# Mutating a minibinder against a Bifidobacterium flavodoxin/nitric oxide synthase

The binder covers a surface made mainly of two loops and their neighbouring helices on a Bifidobacterium flavodoxin/nitric oxide synthase. One loop presents a leucine and the other a phenylalanine, with lysines and arginines nearby.

Target sequence: MKALIVIESCFGNTEQIAQAIVAGLRSRDIEAAVVQANQSPKIDDIELLIIGAPTHSLGLPKPATRRQANAKGGHAEESGVSEWLDALAKLQGRRVAAFATVTGGRFTGSAARAIAKKMRRHSADVVACEDFLVSGTQGPIADGELTRAEQWGAALI

Starting binder, 63 residues in three helices: NDISGREFFEIITEDGDPDDPNQREVHNLLRAFVEANPNATAADVHAFLQELQAQGAEEEARQ

Modelled complex:
Amino acid sequence: MKALIVIESCFGNTEQIAQAIVAGLRSRDIEAAVVQANQSPKIDDIELLIIGAPTHSLGLPKPATRRQANAKGGHAEESGVSEWLDALAKLQGRRVAAFATVTGGRFTGSAARAIAKKMRRHSADVVACEDFLVSGTQGPIADGELTRAEQWGAALI
Amino acid sequence: NDISGREFFEIITEDGDPDDPNQREVHNLLRAFVEANPNATAADVHAFLQELQAQGAEEEARQ
């Protein structure tokens, strides 16, 4: 089985979560790699597609919210997960999992739920959807969340 | 970079889940803000959302 984790990360937190997920998958002998969405990765030979993004203003990063993150010291590109998902072909029952980094609280939103919704529109089999807590917009990742991400990755199998 | 507050509101709410009562509440508060403030900028809407999110996070942190 091959897994690919496709991400966007503005401050590095989402990438740290992705690397923990990879460690979980590899503990189950699953081939896994992390790539950036703006590199337009090919997924033809991927059996488990995992997609992750930071949560920006209730949902997936968009050009306007990426510009705001960059004004605060982030390193977002002009395109990312939202744009990559919109360009994907139909997934025809491909197994997909979604994750996001969130600051928490009742009004935080979730990029993971937005990813899952888009993937269901592409006929994916969404098998998991999870949020991971950061202490603030720029991090750090909350205590225990990297361990939880590793466990989540191992459980996707 | 020169988008209106209403345009920004539409962008940030487009991914929302209408079955989530917290999402419905924050969307309604944002809508009321942009309707009461037709000249609001994207920065004004963003700042208002940040205030709402900070209040929600403080409530959870104190519990």

Every structure and outcome here reflects a computed view of the interface, with nothing measured in a laboratory. Each design is built on, and compared with, the best so far, called the working design. Residues belong to the binder unless marked as the target's.

## Helices 2 and 3

Is p.Gln53Ile a gain, a loss or neutral for binding? It is predicted to be neutral and is not kept. Gln53 in helix 3 rests against target Phe107 and hydrogen-bonds to its backbone. Isoleucine gives up the bond but packs against both target Phe107 and Thr108, possibly an even trade.

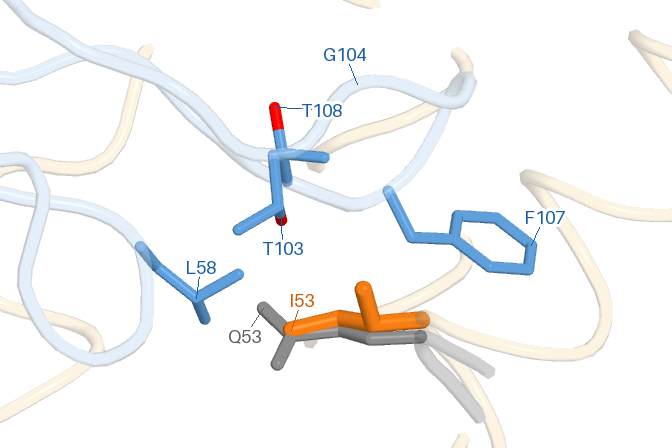
The p.Gln53Ile site, with the old side chain gray, the new one orange, and target residues including Phe107 and Thr108 blue. Throughout, dashed lines are the polar contacts of just the one model drawn; the discussion ignores those that don't recur across predictions.

Is the interaction likely to be reinforced by p.Leu30Phe/p.Ala57Leu? No, it is predicted to be undermined. Position 30 in helix 2 only grazes target Leu58 with either side chain, while Leu57 in helix 3 gains packing against target Gly104. These contacts do not explain the loss, and neither mutation can be blamed alone.

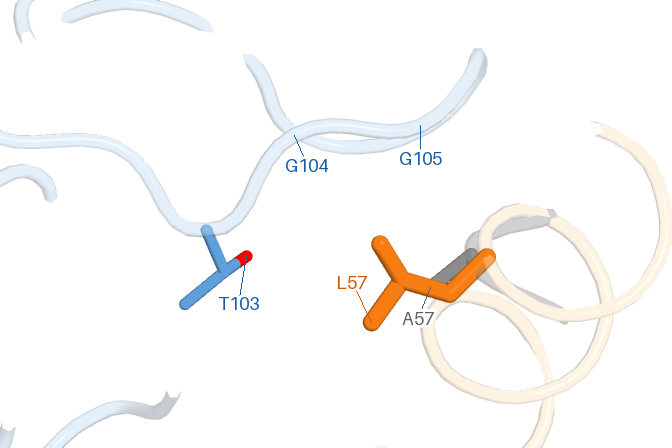
The p.Ala57Leu site beside target Thr103, Gly104 and Gly105.

What happens to binding with p.Gln23Trp/p.Gln53Ile? Predicted binding is roughly unchanged, so the working design stays. Gln23 in helix 2 only brushes the target, and tryptophan finds no lasting contact there. Ile53 repeats its exchange of a hydrogen bond for packing.

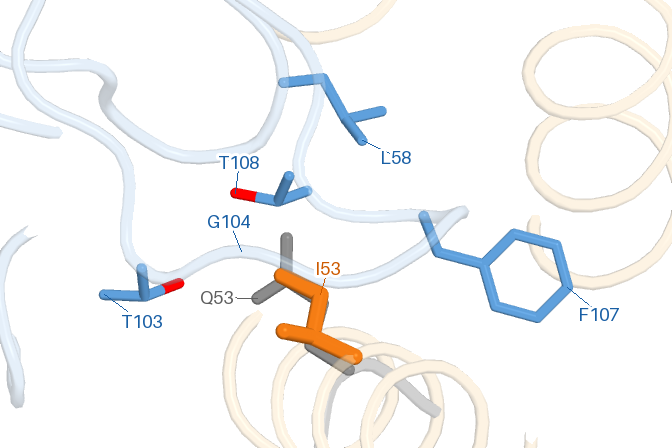
The p.Gln53Ile site with target Leu58, Phe107 and Thr108.

## Helix 1 and the neighbours of target Arg106

Should p.Ile12Leu/p.Asn22Asp be avoided? Yes, predicted binding drops. Ile12 in helix 1 sits against target Ser57, which the differently branched leucine hardly reaches. In helix 2, Asp22 replaces a hydrogen bond to target Arg106 with a salt bridge. Looser packing may outweigh the charge pairing, but the effects are not separated.

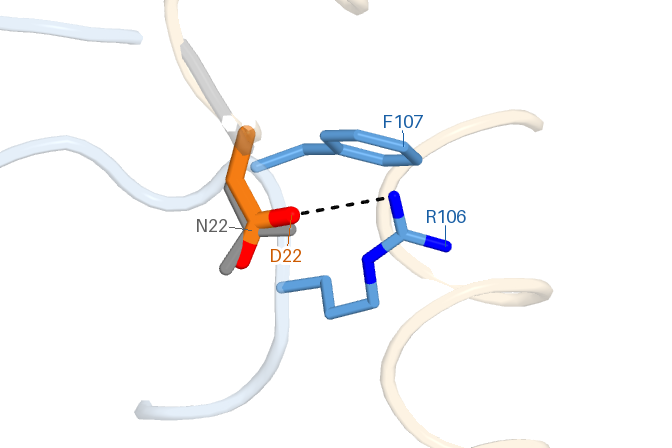
The p.Asn22Asp site with target Arg106 and Phe107.

How, does p.Phe8Ser/p.Asn22Tyr change binding? It severely erodes predicted binding. Phe8 in helix 1 lies across target Ala64, Thr65 and Gln68, and Asn22 hydrogen-bonds to target Arg106. The mutant cannot be placed reliably, so lost aromatic packing and crowding by tyrosine are only possible causes.

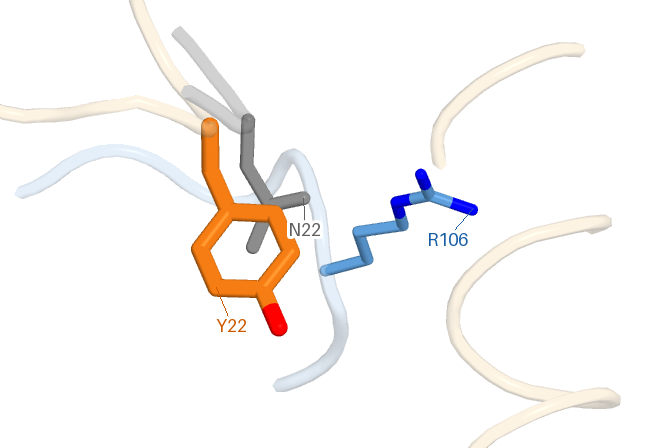
The p.Asn22Tyr site with target Arg106.

Does p.Ile12Leu/p.Glu59Phe count as a gain, a loss or neutral? It is a predicted loss. Leu12 again loosens from target Ser57, while Phe59 in helix 3 lacks even glutamate's faint contact with target Arg106. Both Leu12 designs fare worse, which casts suspicion on leucine without isolating it.

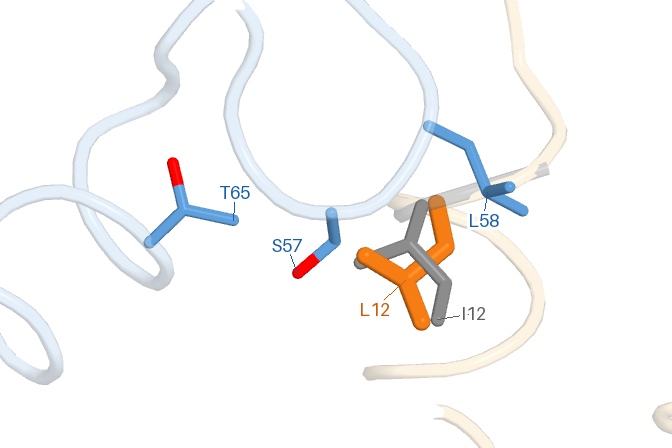
The p.Ile12Leu site with target Ser57, Leu58 and Thr65.

## Helix 3 and the loop after helix 1

Is p.Leu49Phe likely to reinforce the interaction? No, the prediction leaves it as is, and Leu49 stays. Either side chain packs from helix 3 against target Ser57 and Leu58. With phenylalanine, Gln53 loses its hold on target Phe107 while Thr13 and Asp15 gain packing, perhaps in compensation.

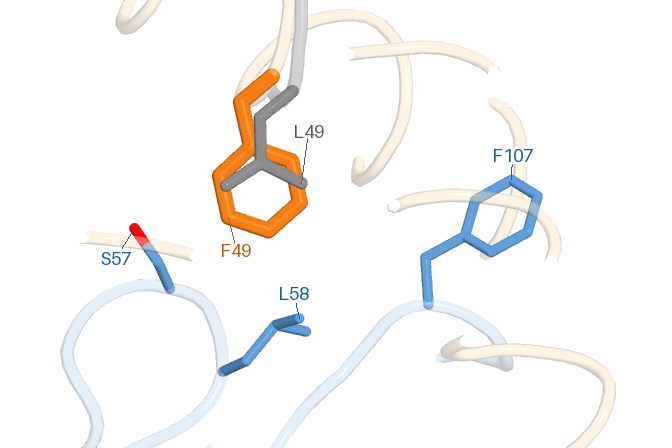
The p.Leu49Phe site with target Ser57, Leu58 and Phe107.

What happens if we go with p.Asp17Glu? Computed binding hardly moves, and the mutation is left out. Asp17, in the loop, has no steady partner in this working design, and the longer glutamate merely skims target Lys117.

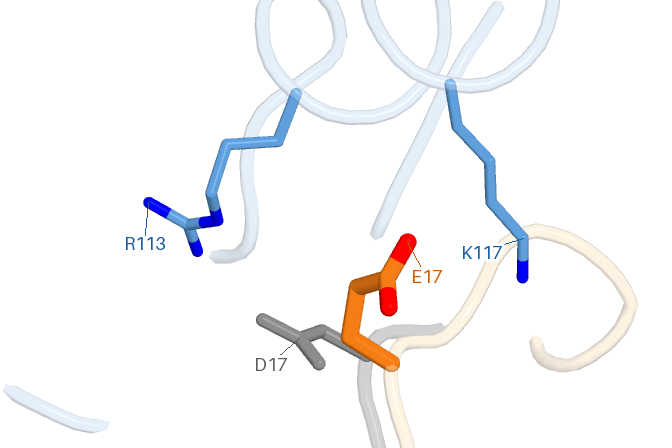
The p.Asp17Glu site with target Arg113 and Lys117.

Should p.Ala57Lys be avoided? No, it boosts predicted binding and enters the working design. Alanine scarcely reaches target Gly105, whereas lysine lies against target Gly104 and hydrogen-bonds to the backbone of target Thr103. Leucine offered similar packing earlier, so the advantage may come from an amino group that can meet an exposed backbone carbonyl.

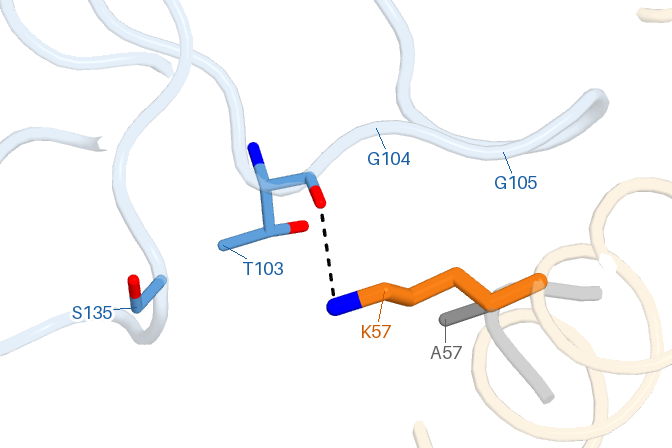
The p.Ala57Lys site with target Thr103, Gly104, Gly105 and Ser135.

How does p.Gly16Val/p.Glu59Asp change binding? It strengthens modelled binding, and both mutations are carried forward. Loop position 16 exchanges a backbone hydrogen bond to target Lys117 for packing against target Leu58. Glu59 has a salt bridge to target Arg106 at this stage, which the shorter aspartate loses. Elsewhere, His46 gains a hydrogen bond to target Gln68, and Gln53 one to the backbone of target Ser57. Covering the hydrophobic leucine plausibly helps, though the credit belongs to the pair.

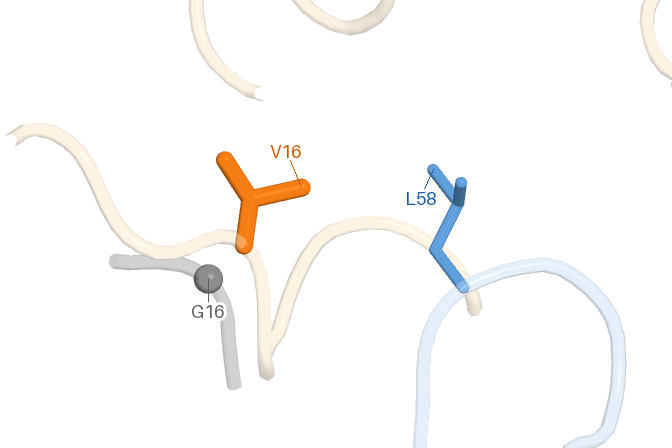
The p.Gly16Val site with target Leu58.

## Around target Gln68 and Leu58

Is p.Asn1Tyr a gain, a loss or neutral? The prediction is a loss. The terminal asparagine only brushes target Arg67, while tyrosine packs against and hydrogen-bonds to target Gln68. Phe8 loses its own contact with that glutamine, suggesting that tyrosine displaces a more useful interaction.

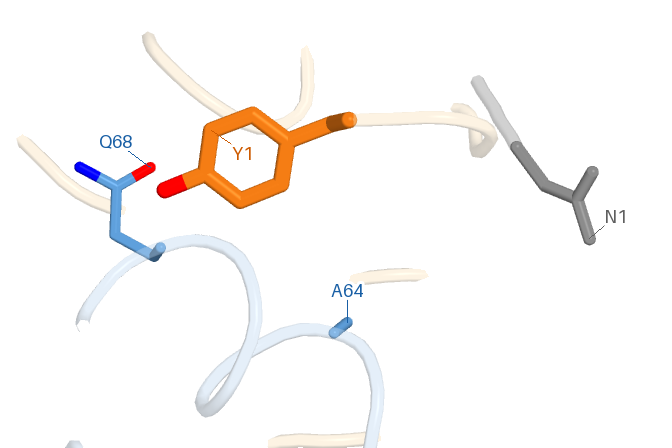
The p.Asn1Tyr site with target Ala64 and Gln68, the old binder laid onto the new pose.

Is the interaction likely to be reinforced by p.Val26Ile/p.Ala42Gln? Yes, it is predicted to be, and both join the working design. Ile26 in helix 2 keeps valine's contacts with target Leu58 and Phe107, and its extra carbon may fill the space better. Gln42 in helix 3 touches the target only lightly, while His46 switches its hydrogen bond from target Gln68 to Lys72. Either mutation could be responsible.

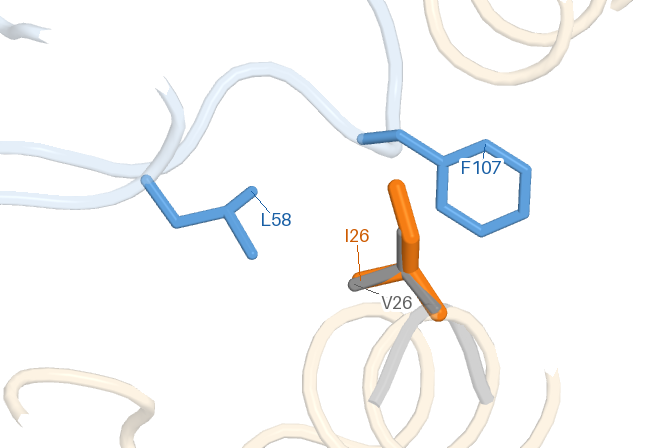
The p.Val26Ile site with target Leu58 and Phe107.

## The two target loops and their edges

What happens to binding with p.Asp15Thr/p.Asp59Leu? It is predicted to get much weaker. Loop residue Asp15 forms a salt bridge with target Lys62 and a hydrogen bond to the backbone of target Leu60. Threonine loses both, keeping only packing against target Ala114. Leu59 also forfeits the salt bridge to target Arg106 that Asp59 makes in the current working design. Removing acids from this basic surface probably accounts for the fall.

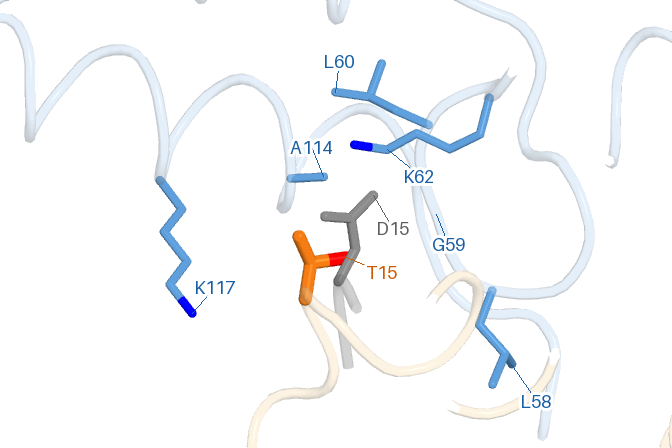
The p.Asp15Thr site with target Gly59, Leu60, Lys62 and Ala114.

Should p.Gln23Phe be avoided? Yes, binding is expected to drop. Phenylalanine turns glutamine's glancing contacts with target Gly109 and Arg113 into packing. However, Asp15 loses its bond to target Leu60 and Val16 leaves target Leu58, so the ring may unseat the binder's loop.

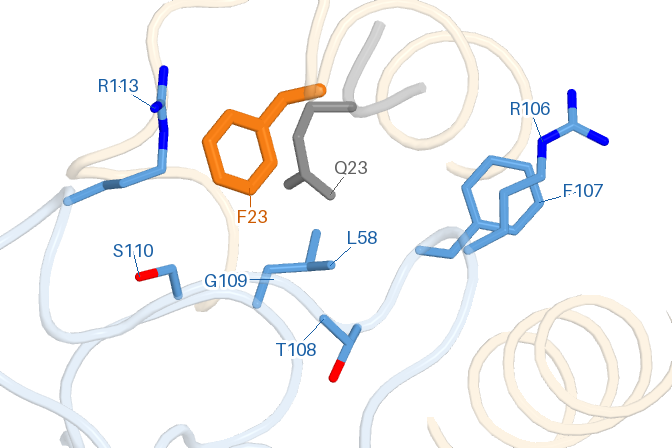
The p.Gln23Phe site with target Leu58, Gly109 and Arg113.

How, briefly, does p.Ile12Trp change binding? It sharply erodes computed binding. Tryptophan keeps isoleucine's contact with target Ser57 and adds target Lys62 and Thr65. Yet Phe8 comes away from target Thr65 and Gln68, and Val16 from target Leu58. The indole seems too bulky to let its neighbours stay seated.

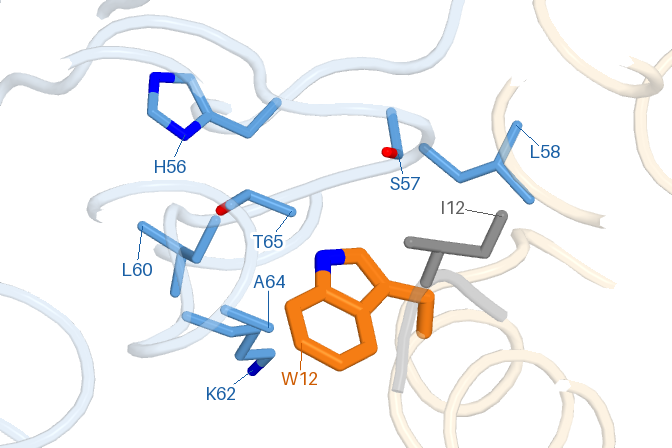
The p.Ile12Trp site with target Ser57, Lys62 and Thr65.

Is p.Thr13Trp/p.Asp20Trp a gain, a loss or neutral? It is a large predicted loss. Trp13 in helix 1 packs against target Leu58, which threonine only grazes. In the loop, Trp20 trades a salt bridge with target Arg113 for packing against target Leu58, Phe107 and Gly109. Asp15 also loses its bond to target Leu60. The added hydrophobic contact apparently cannot repay the disrupted polar interactions.

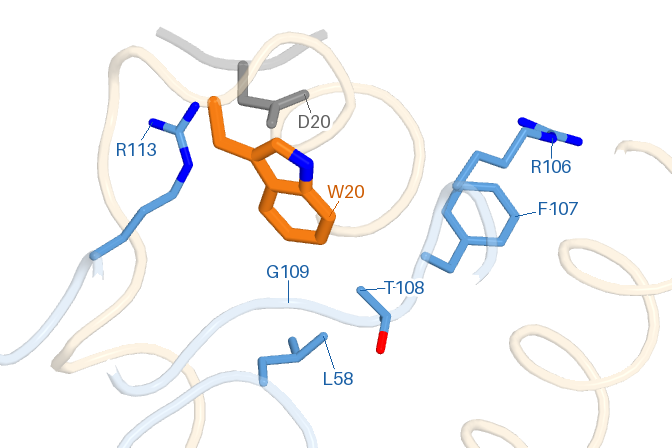
The p.Asp20Trp site with target Leu58, Phe107, Gly109 and Arg113.

Is p.Ile3Val/p.Gln42Leu likely to reinforce the interaction? No, it is predicted to stay about the same, and neither mutation is kept. Position 3, near the binder's terminus, remains marginal with either side chain. Leu42 packs against target Gln68 where glutamine only brushes it, with no evident net benefit.

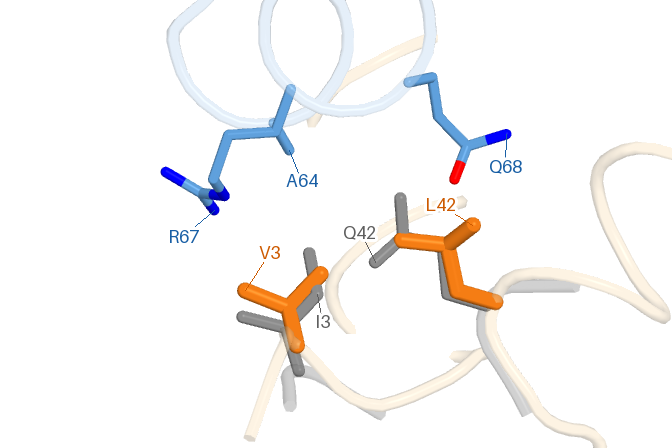
The p.Ile3Val/p.Gln42Leu sites with target Ala64, Arg67 and Gln68.

## The whole interface

The best design carries p.Gly16Val/p.Val26Ile/p.Ala42Gln/p.Ala57Lys/p.Glu59Asp. It is predicted to bind far better than the start, with a confidently modelled interface.

Final sequence: NDISGREFFEIITEDVDPDDPNQREIHNLLRAFVEANPNATQADVHAFLQELQAQGKEDEARQ

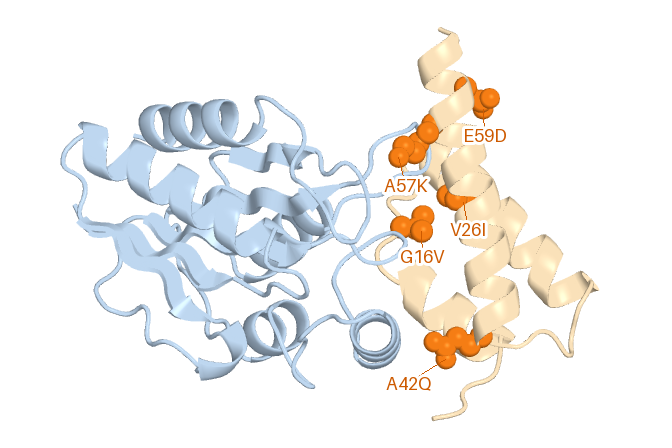
The final complex, with the target pale blue, the binder pale orange and side chains that differ from the start as orange spheres.

The predictions favor moderately sized hydrophobic side chains at the centre: Ile12 against target Ser57, Val16 and Leu49 against target Leu58, and Ile26 against target Leu58 and Phe107. Phe8 supplies an aromatic face for the target helix bearing Thr65 and Gln68. Phenylalanine at 49 and isoleucine at 53 are tolerated but bring no advantage.

Around that centre, they favor acids facing the target's basic residues: Glu14 and Asp15 at target Lys62, Asp17 and Asp20 at target Arg113, and Glu25 and Asp59 at target Arg106. Asn22 and His46 add hydrogen bonds to target side chains, while Asp15, Gln53, Lys57 and Glu60 bond to the backbone of the target's loops. Lys57 is the only improvement isolated as a single mutation.

They disfavor large aromatics at positions 1, 12 and 23, as well as the tested pairs that replace Phe8, Ile12, Asp15 or Asp20. On this surface, a new contact appears to be a poor bargain when it displaces Phe8 or pulls Asp15 from the target's backbone.